Substitutions in a nanobody against a toxin-antitoxin system protein

The target, a toxin-antitoxin system protein from the Terrabacteria group, or possibly one domain of it: MATTTVRVKTKTHQALRERAKERGESLTDTLDHLVEEDRRQRMIEGAQKAWAALREDPEAWAEWQAEMALWDSTSADGLEDESDVEW

The starting nanobody (VHH): QVQLQESGGGLVQAGGSLRLSCAASGTNFGVSYMGWYRQAPGKERELVAGILTERVILYADSVKGRFTISRDNAKNTVYLQMNSLKPEDTAVYYCAVVELGPYNPEILGPYWGQGTQVTVSS

Modelled complex:
């Protein structure tokens, strides 16, 4: 995989070294993991925005609750899987 | 384990249309937030559209009016209808799922698909 160099502030470089040491990984891997963590967090923020929008819309919230009540009744966890018997 | 498989990408001329599909398995699709993200060369991955319910839909400003997200719970599938495509829509499109609790937000995941290439020629 191609690599490149970047200039960073001394305090930032020290923080990256400490994190890399804690995780037992290279600085390069640490940077990759931080970028991936940011991407994951942004997706979670999207889901949180959607949830908030659902709760802020009384009609949508009522429809959601009705669907979830139906979902609960159709996916009842009390139904044992008779075909998956444990020995 | 959640698995996501995107399909429907390809090469299309500007002004054309494509429909992306994402089949999901191993998730509670009816209680999941699902979305489409895209990553163009040299750019960060960005939200294109997200859906929790048919009334709770998010779109990036750049695609509003042109793209429509929808879901089919019976098939555990989310779709992205892309109309009036432009060269700047060229990217790898990723399906994503975040599982939520039915009555309280409890975030599990996120999970990503492998991506499907969309190329819009001028």
């Amino acid at each position: 995989m191609a690599t490149t160099t970047v200039r960073v502030k001394t305090k930032t470089h020290q923080a990256l070294r400490e994190r890399a040491k804690e995780r037992g990984e290279s600085l390069t891997d640490t940077l990759d993991h931080l970028v991936e963590e940011d991407r994951r967090q942004r997706m979670i923020e999207g889901a949180q925005k959607a949830w908030a929008a659902l709760r802020e819309d009384p009609e949508a919230w009522a429809e959601w609750q009705a669907e979830m009540a139906l979902w609960d009744s159709t996916s009842a966890d009390g139904l044992e899987d008779e075909s998956d018997v444990e020995w | 384990q959640v698995q996501l498989q995107e399909s429907g990408g390809g090469l299309v001329q500007a002004g054309g249309s494509l429909r992306l599909s994402c089949a999901a398995s191993g998730t509670n699709f009816g209680v999941s937030y699902m979305g489409w993200y895209r990553q163009a060369p040299g750019k960060e991955r960005e939200l294109v559209a997200g859906i929790l319910t048919e009334r709770v839909i998010l779109y990036a400003d750049s695609v509003k009016g042109r793209f429509t997200i929808s879901r089919d719970n019976a098939k555990n599938t989310v779709y992205l209808q892309m109309n009036s495509l432009k060269p700047e829509d060229t990217a790898v499109y990723y399906c994503a799922v975040v599982e939520l609790g039915p009555y309280n937000p409890e975030i599990l995941g996120p999970y990503w698909g492998q991506g499907t290439q969309v190329t819009v020629s001028s």

The site is a mostly helical stretch of the target from R39 to D72, with a loop at D57. It mixes small, hydrophobic and aromatic residues with charged ones, and is basic at the R39 end and acidic toward D72. Numbering is sequential along each chain and follows no antibody scheme.

All structures and binding outcomes here are in silico predictions, with nothing measured. Each variant is built on the incumbent, the best design so far, and compared with it. The first incumbent is the starting nanobody, which the model cannot place on the target with confidence.

I107L, in CDR3, leaves predicted binding about the same. The substitution moves a branch within a hydrophobic side chain without changing its size. Neither version docks reliably, so there are no contacts to compare, and I107 stays.

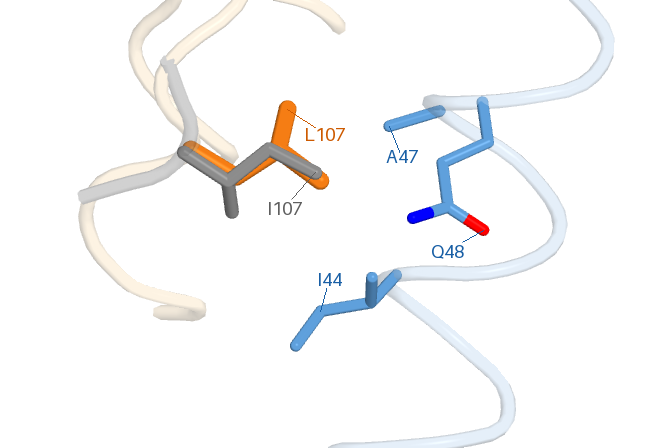
I107L near target I44, A47 and Q48, with the old side chain in gray, the new one in orange and target residues in blue. Dashes in these pictures mark polar contacts in a single prediction; only those that persist from model to model count as bonds in the text.

Y33F in CDR1 and N104T in CDR3 together make no real difference to predicted binding. This variant does take up a definite position, with F33 lying against target G46, A47 and A50 and T104 grazing target W51. Such small target residues leave a shallow surface on which a flat ring can rest. The contacts bring no overall gain, and neither substitution is kept.

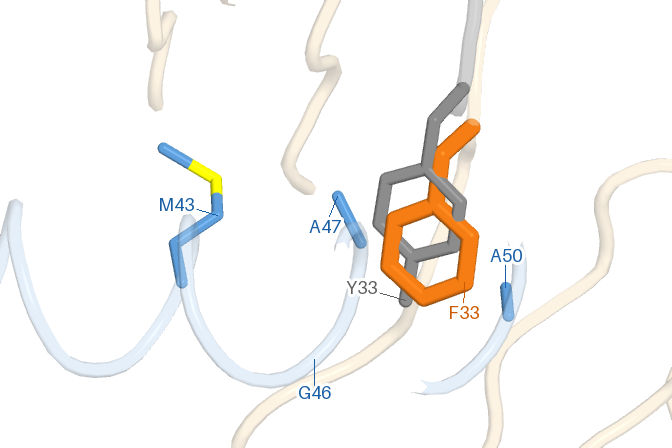
Y33F with target M43, G46, A47 and A50.

V56P, in CDR2, gives a poorer predicted binder. Proline removes a backbone NH and restricts the shape of the loop, which may be the cost, but with both designs uncertainly placed the contacts cannot say. V56 is retained.

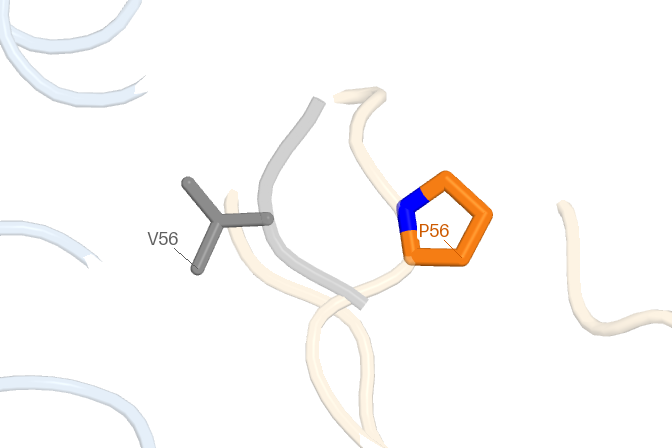
V56P, with the old binder laid onto the new pose and no target residue close enough to draw.

With V31Y, in CDR1, predicted binding is essentially unchanged. Whereas the incumbent has no settled position, the variant sets its new ring against target M68. Methionine is a reasonable partner for an aromatic side chain, but the pairing yields no advantage here and is not carried forward.

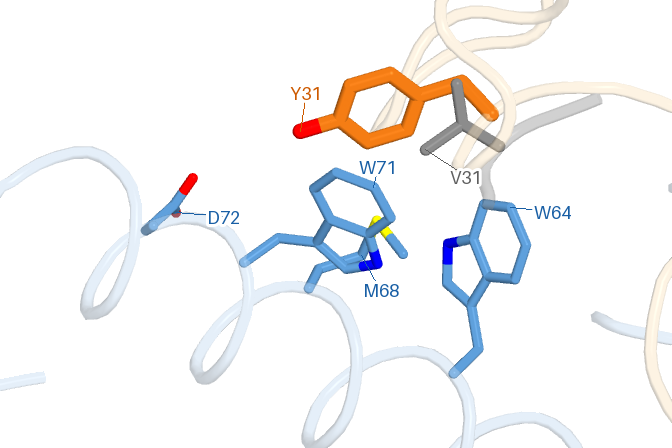
V31Y with target W64, M68, W71 and D72.

Y33Q is predicted to bind more weakly. It replaces the CDR1 ring with a flexible polar amide, and the complex remains unresolved. Since the variant with phenylalanine held level, the ring may matter more than the tyrosine hydroxyl. The incumbent stands.

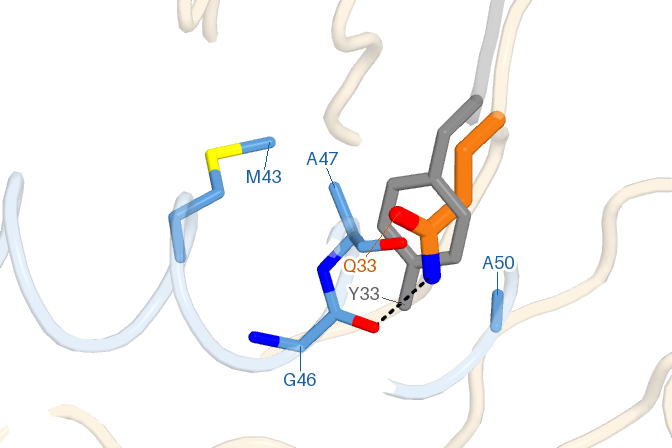
Y33Q with target M43, G46, A47 and A50.

Y33V also makes a poorer predicted binder, again without a dependable placement. Valine is hydrophobic but short and branched, which suggests that position 33 needs breadth or reach as well as a nonpolar surface. Y33 stays.

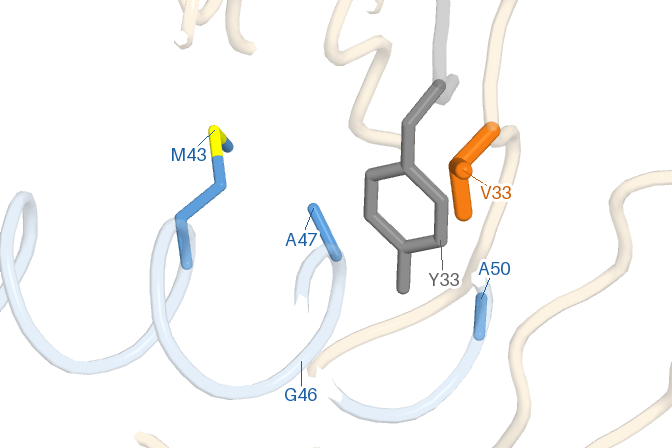
Y33V with target M43, G46, A47 and A50.

G30R, in CDR1, is predicted to bind far more tightly. The nanobody now docks in a defined way, and where glycine had no side chain, R30 lies against target W71. Arginine can lay its long chain and flat, charged tip on a tryptophan ring, and its positive charge plausibly suits this acidic end of the site. The pose also shows CDR2 meeting the middle of the site, with binder R55 forming a salt bridge to target E63. This variant becomes the incumbent.

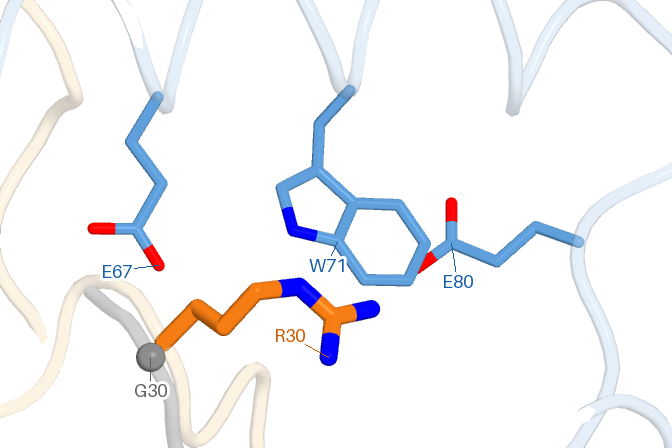
G30R with target E67, W71 and E80.

L52F, in CDR2, makes predicted binding much weaker. In the incumbent, L52 nestles among target A50, W51, L54 and W64, a hydrophobic cluster well matched to leucine. With phenylalanine the model loses confidence in the whole placement. A larger, rigid ring probably fits this space less well, and L52 is kept.

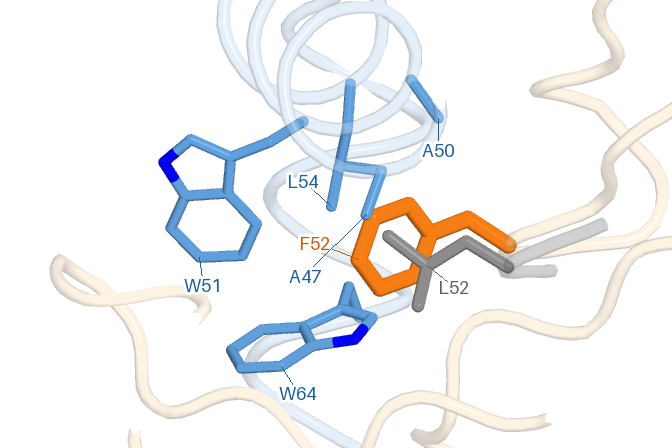
L52F with target A47, A50, W51, L54 and W64.

V56L is a far poorer predicted binder. V56 rests on target A50, A53 and L54, next to the patch that binder L52 occupies, and lengthening it by one carbon leaves no reliable complex. Together with the proline result, this hints that the compact, branched shape of valine suits both the loop and the surface beneath it. The substitution is dropped.

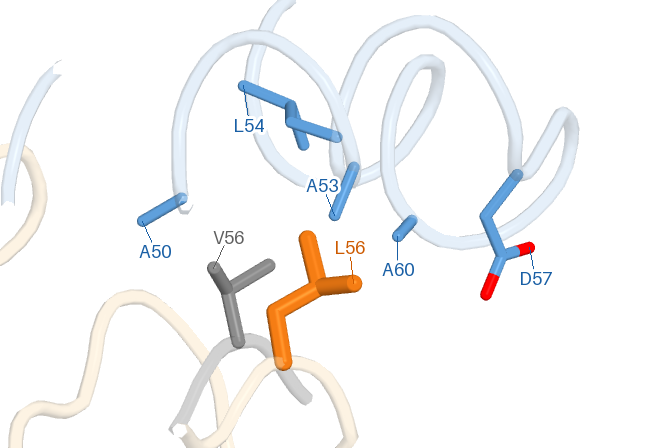
V56L with target A50, A53, L54, D57 and A60.

For L52Y, predicted binding is much weaker. The defined pose disappears, taking with it the leucine's contacts to target A50, W51, L54 and W64. Tyrosine behaves like phenylalanine, so the ring they share is a likelier cause than the hydroxyl. The incumbent is unchanged.

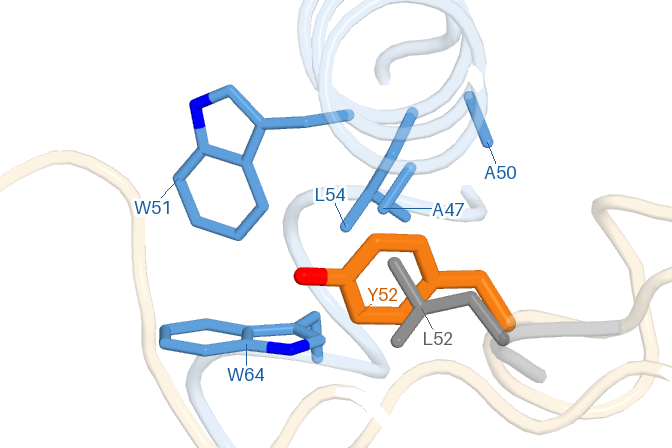
L52Y with target A47, A50, W51, L54 and W64.

N104F, in CDR3, is predicted to bind more weakly. N104 only brushes target W51, while F104 sits against both Q48 and W51. Elsewhere, binder R30 leaves target W71, the R55 salt bridge to target E63 breaks, and binder P102 loses its backbone hydrogen bond to target W64. CDR1 finds replacements: N28 meets target W71, and V31 touches target E67 and makes a backbone hydrogen bond to W64. The ring's local gain may come at the expense of the wider fit, and N104 stays.

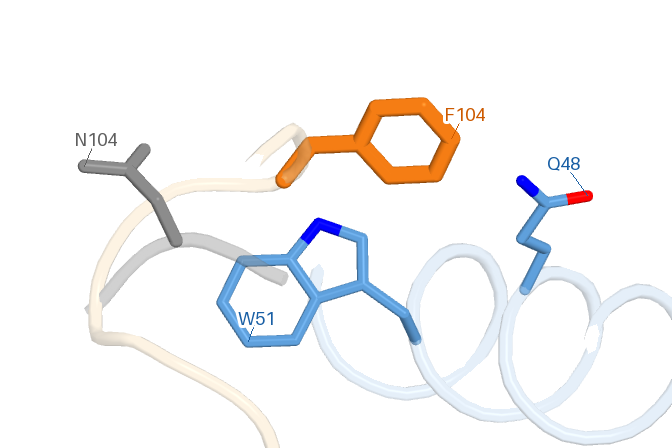
N104F with target Q48 and W51.

P102E and G109R, both in CDR3, leave predicted binding roughly where it was. P102 has its backbone hydrogen bond to target W64 and leans on M68, and G109 skims target R40, but neither charged replacement holds a lasting contact. Binder P105 comes off target W51, the R30 contact with W71 and the R55 bridge to E63 go, and N28 and V31 engage as they do in the N104F variant. Losses and gains may cancel. Neither substitution is adopted.

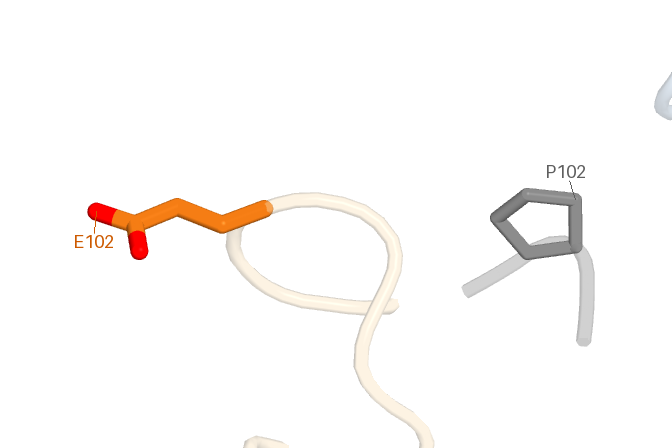
P102E, with the old binder laid onto the new pose and no target residue near enough to be shown.

P102A with P105G, both in CDR3, gives a better predicted binder. Locally there is less contact: A102 lacks the proline's hydrogen bond to target W64 and only grazes M68, and G105 gives up target W51. The nanobody also moves. Binder R30 trades target W71 for E67, N28 takes over at W71, and the V31 backbone hydrogen-bonds to W64, while binder L52 parts from W64 and framework R45 from target R39. Removing prolines may let the loop settle more comfortably, though the effects of the two substitutions cannot be separated. Both enter the incumbent.

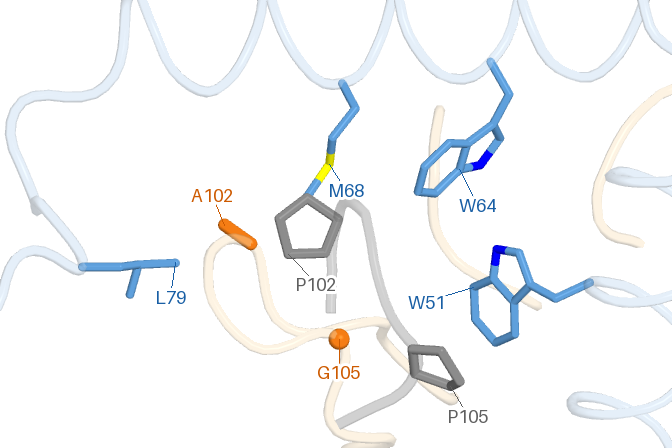
P102A and P105G with target W51, W64, M68 and L79.

With P110A, also in CDR3, predicted binding is stronger. P110 touches only target R40, whereas A110 lies against R40, M43 and I44. The smaller side chain and freer backbone may allow a closer approach to this hydrophobic part of the helix. The binder resettles as well: R30 returns to target W71, and L52 and T53 meet target W64. In exchange, the contacts of N28 with W71, R30 with E67 and the V31 backbone with W64 are lost. This variant is the new incumbent.

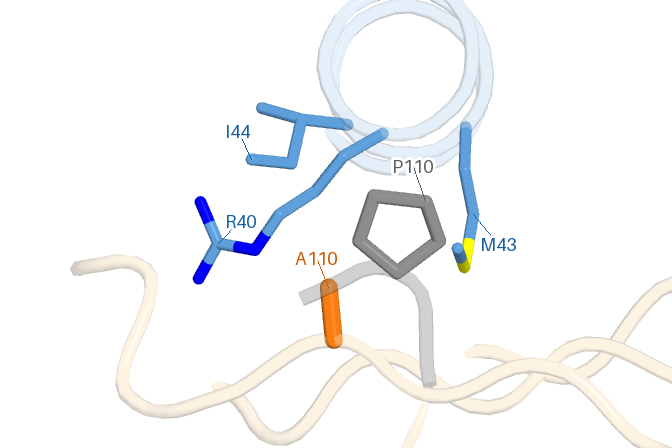
P110A with target R40, M43 and I44, the old binder laid onto the new pose.

L52S in CDR2 and V97G in CDR3 together are predicted to bind more weakly. Of the leucine's contacts with target A50, W51, L54 and W64, serine keeps only a glancing one with A50. Position 97 is at the fringe of target M43 both before and after. The vacated hydrophobic patch is the visible loss, although glycine could also loosen the base of CDR3. Both are discarded.

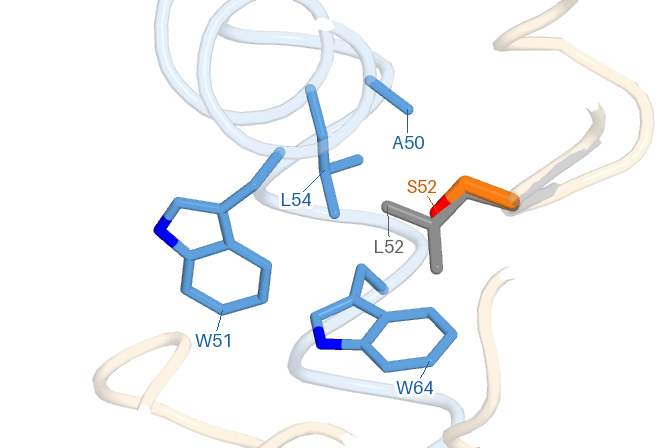
L52S with target A50, W51, L54 and W64.

Y33K combined with L52T makes a much poorer predicted binder. In the incumbent, Y33 covers target G46, A47 and A50, and L52 fills the adjoining hydrophobic cluster. A charged chain and a short polar one seem ill suited to these surfaces, and the variant has no trustworthy pose. Either substitution or both could be responsible, and neither is kept.

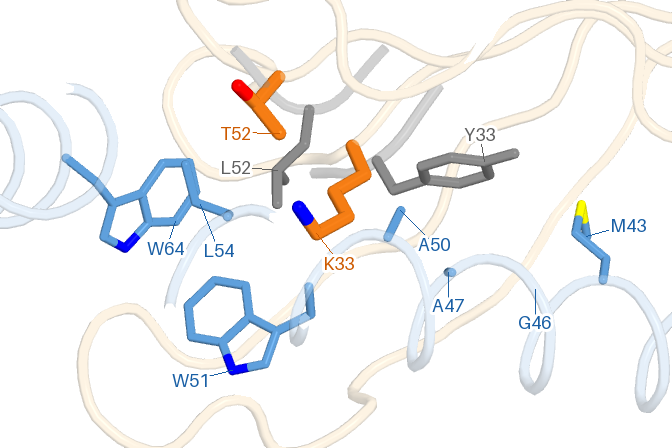
Y33K and L52T with target M43, G46, A47, A50, W51, L54 and W64.

When L52Y is paired with Y111V in CDR3, predicted binding is far weaker. This time Y52 reaches the same target residues as leucine, A50, W51, L54 and W64, and position 111 stays marginal to target M43. However, binder R30 loses W71, T53 loses W64 and R55 loses its bridge to E63, while N28 and V31 move onto W71 and W64 respectively. The earlier result for L52Y alone makes the ring the likely cause, and touching the same residues need not mean fitting them as well. The incumbent holds.

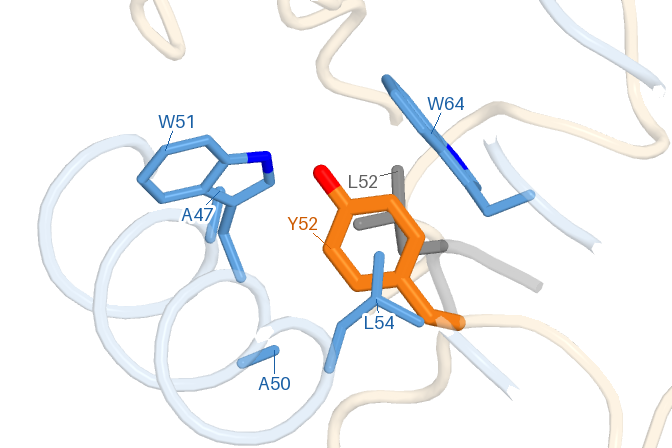
L52Y with target A50, W51, L54, W64 and A47.

G105N and Y111F, both in CDR3, yield a poorer predicted binder. N105 rests on target W51, which glycine only just reaches, and F111 is as peripheral to target M43 as the tyrosine. These contacts do not explain the decline. The incumbent keeps G105 and Y111.

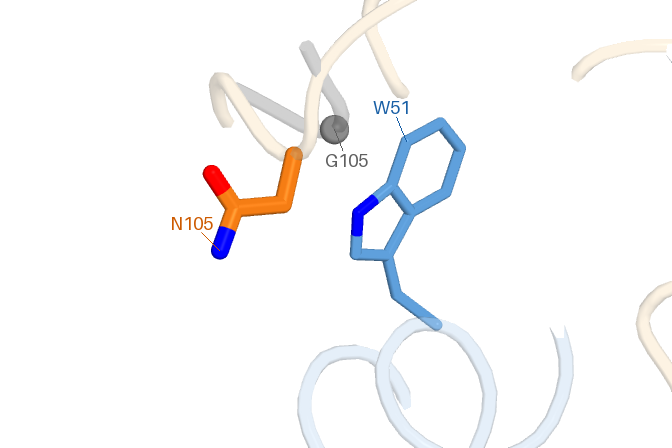
G105N with target W51.

Y33R in CDR1 with A96L at the base of CDR3 is predicted to bind more weakly. R33 spans target G46, A47 and A50 as tyrosine does, and L96 meets target M43 as alanine does. Binder I107 gains target Q48, but L52 loses target W64, and L58 lifts off target K49 and A50. A charge over a nonpolar patch, extra bulk beside M43, or both may be disturbing the seating of CDR2. Neither substitution is carried forward.

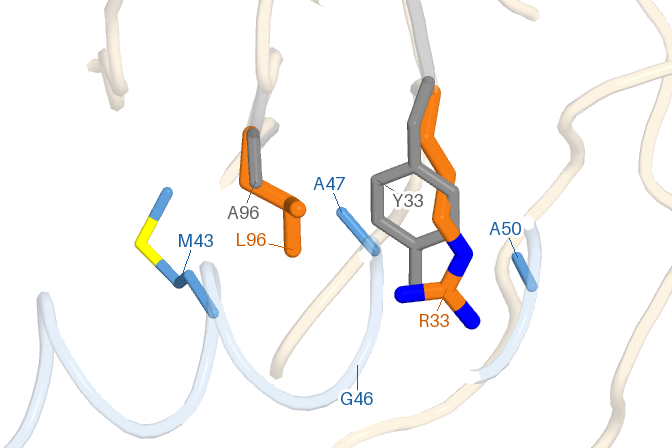
Y33R and A96L with target M43, G46, A47 and A50.

The best design overall carries G30R, P102A, P105G and P110A. It is a far better predicted binder than the start, although the model is only moderately confident of its interface.

Its sequence: QVQLQESGGGLVQAGGSLRLSCAASGTNFRVSYMGWYRQAPGKERELVAGILTERVILYADSVKGRFTISRDNAKNTVYLQMNSLKPEDTAVYYCAVVELGAYNGEILGAYWGQGTQVTVSS

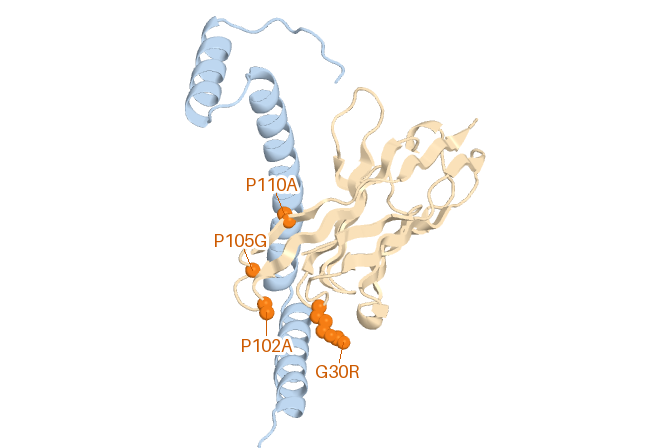
The whole final complex, with the target in pale blue, the binder in pale orange and the side chains that differ from the start as orange spheres.

Against this target, the predictions favor a hydrophobic center with positive charges toward the acidic end. In the center, binder position 52 does best with leucine against target A50, W51, L54 and W64, and position 56 with a compact valine over A50, A53 and L54. Position 33 favors an aromatic ring across target G46, A47 and A50. Binder T53 and L58 extend this surface, though neither is varied.

At the acidic end, arginine at binder position 30 gives the largest predicted gain. In the final model it lies on target W71 and forms a salt bridge with E67, while binder R55 bridges to target E59 and E63. Binder V31, A102 and Y103 gather around target M68, with hydrogen bonds from the A102 backbone to W64 and from Y103 to D72.

At the basic end, target M43 is surrounded by binder Y37, A96, V98, A110 and W112, and target I44 is met by I107 and A110. Binder R45 sits near the like charge of target R39, a possible liability that remains untested. In CDR3 the predictions favor small residues over the original prolines, as shown for alanine at 110 on its own and for 102 and 105 only as a pair.

The predictions argue against rings at binder position 52, leucine or proline at 56, glutamine or valine at 33, and phenylalanine at 104. Small polar residues at 52 and positive charges at 33 also look unfavorable, though they appear only in combinations. An added local contact is no guarantee of stronger predicted binding, especially when the rest of the interface has to move to accommodate it.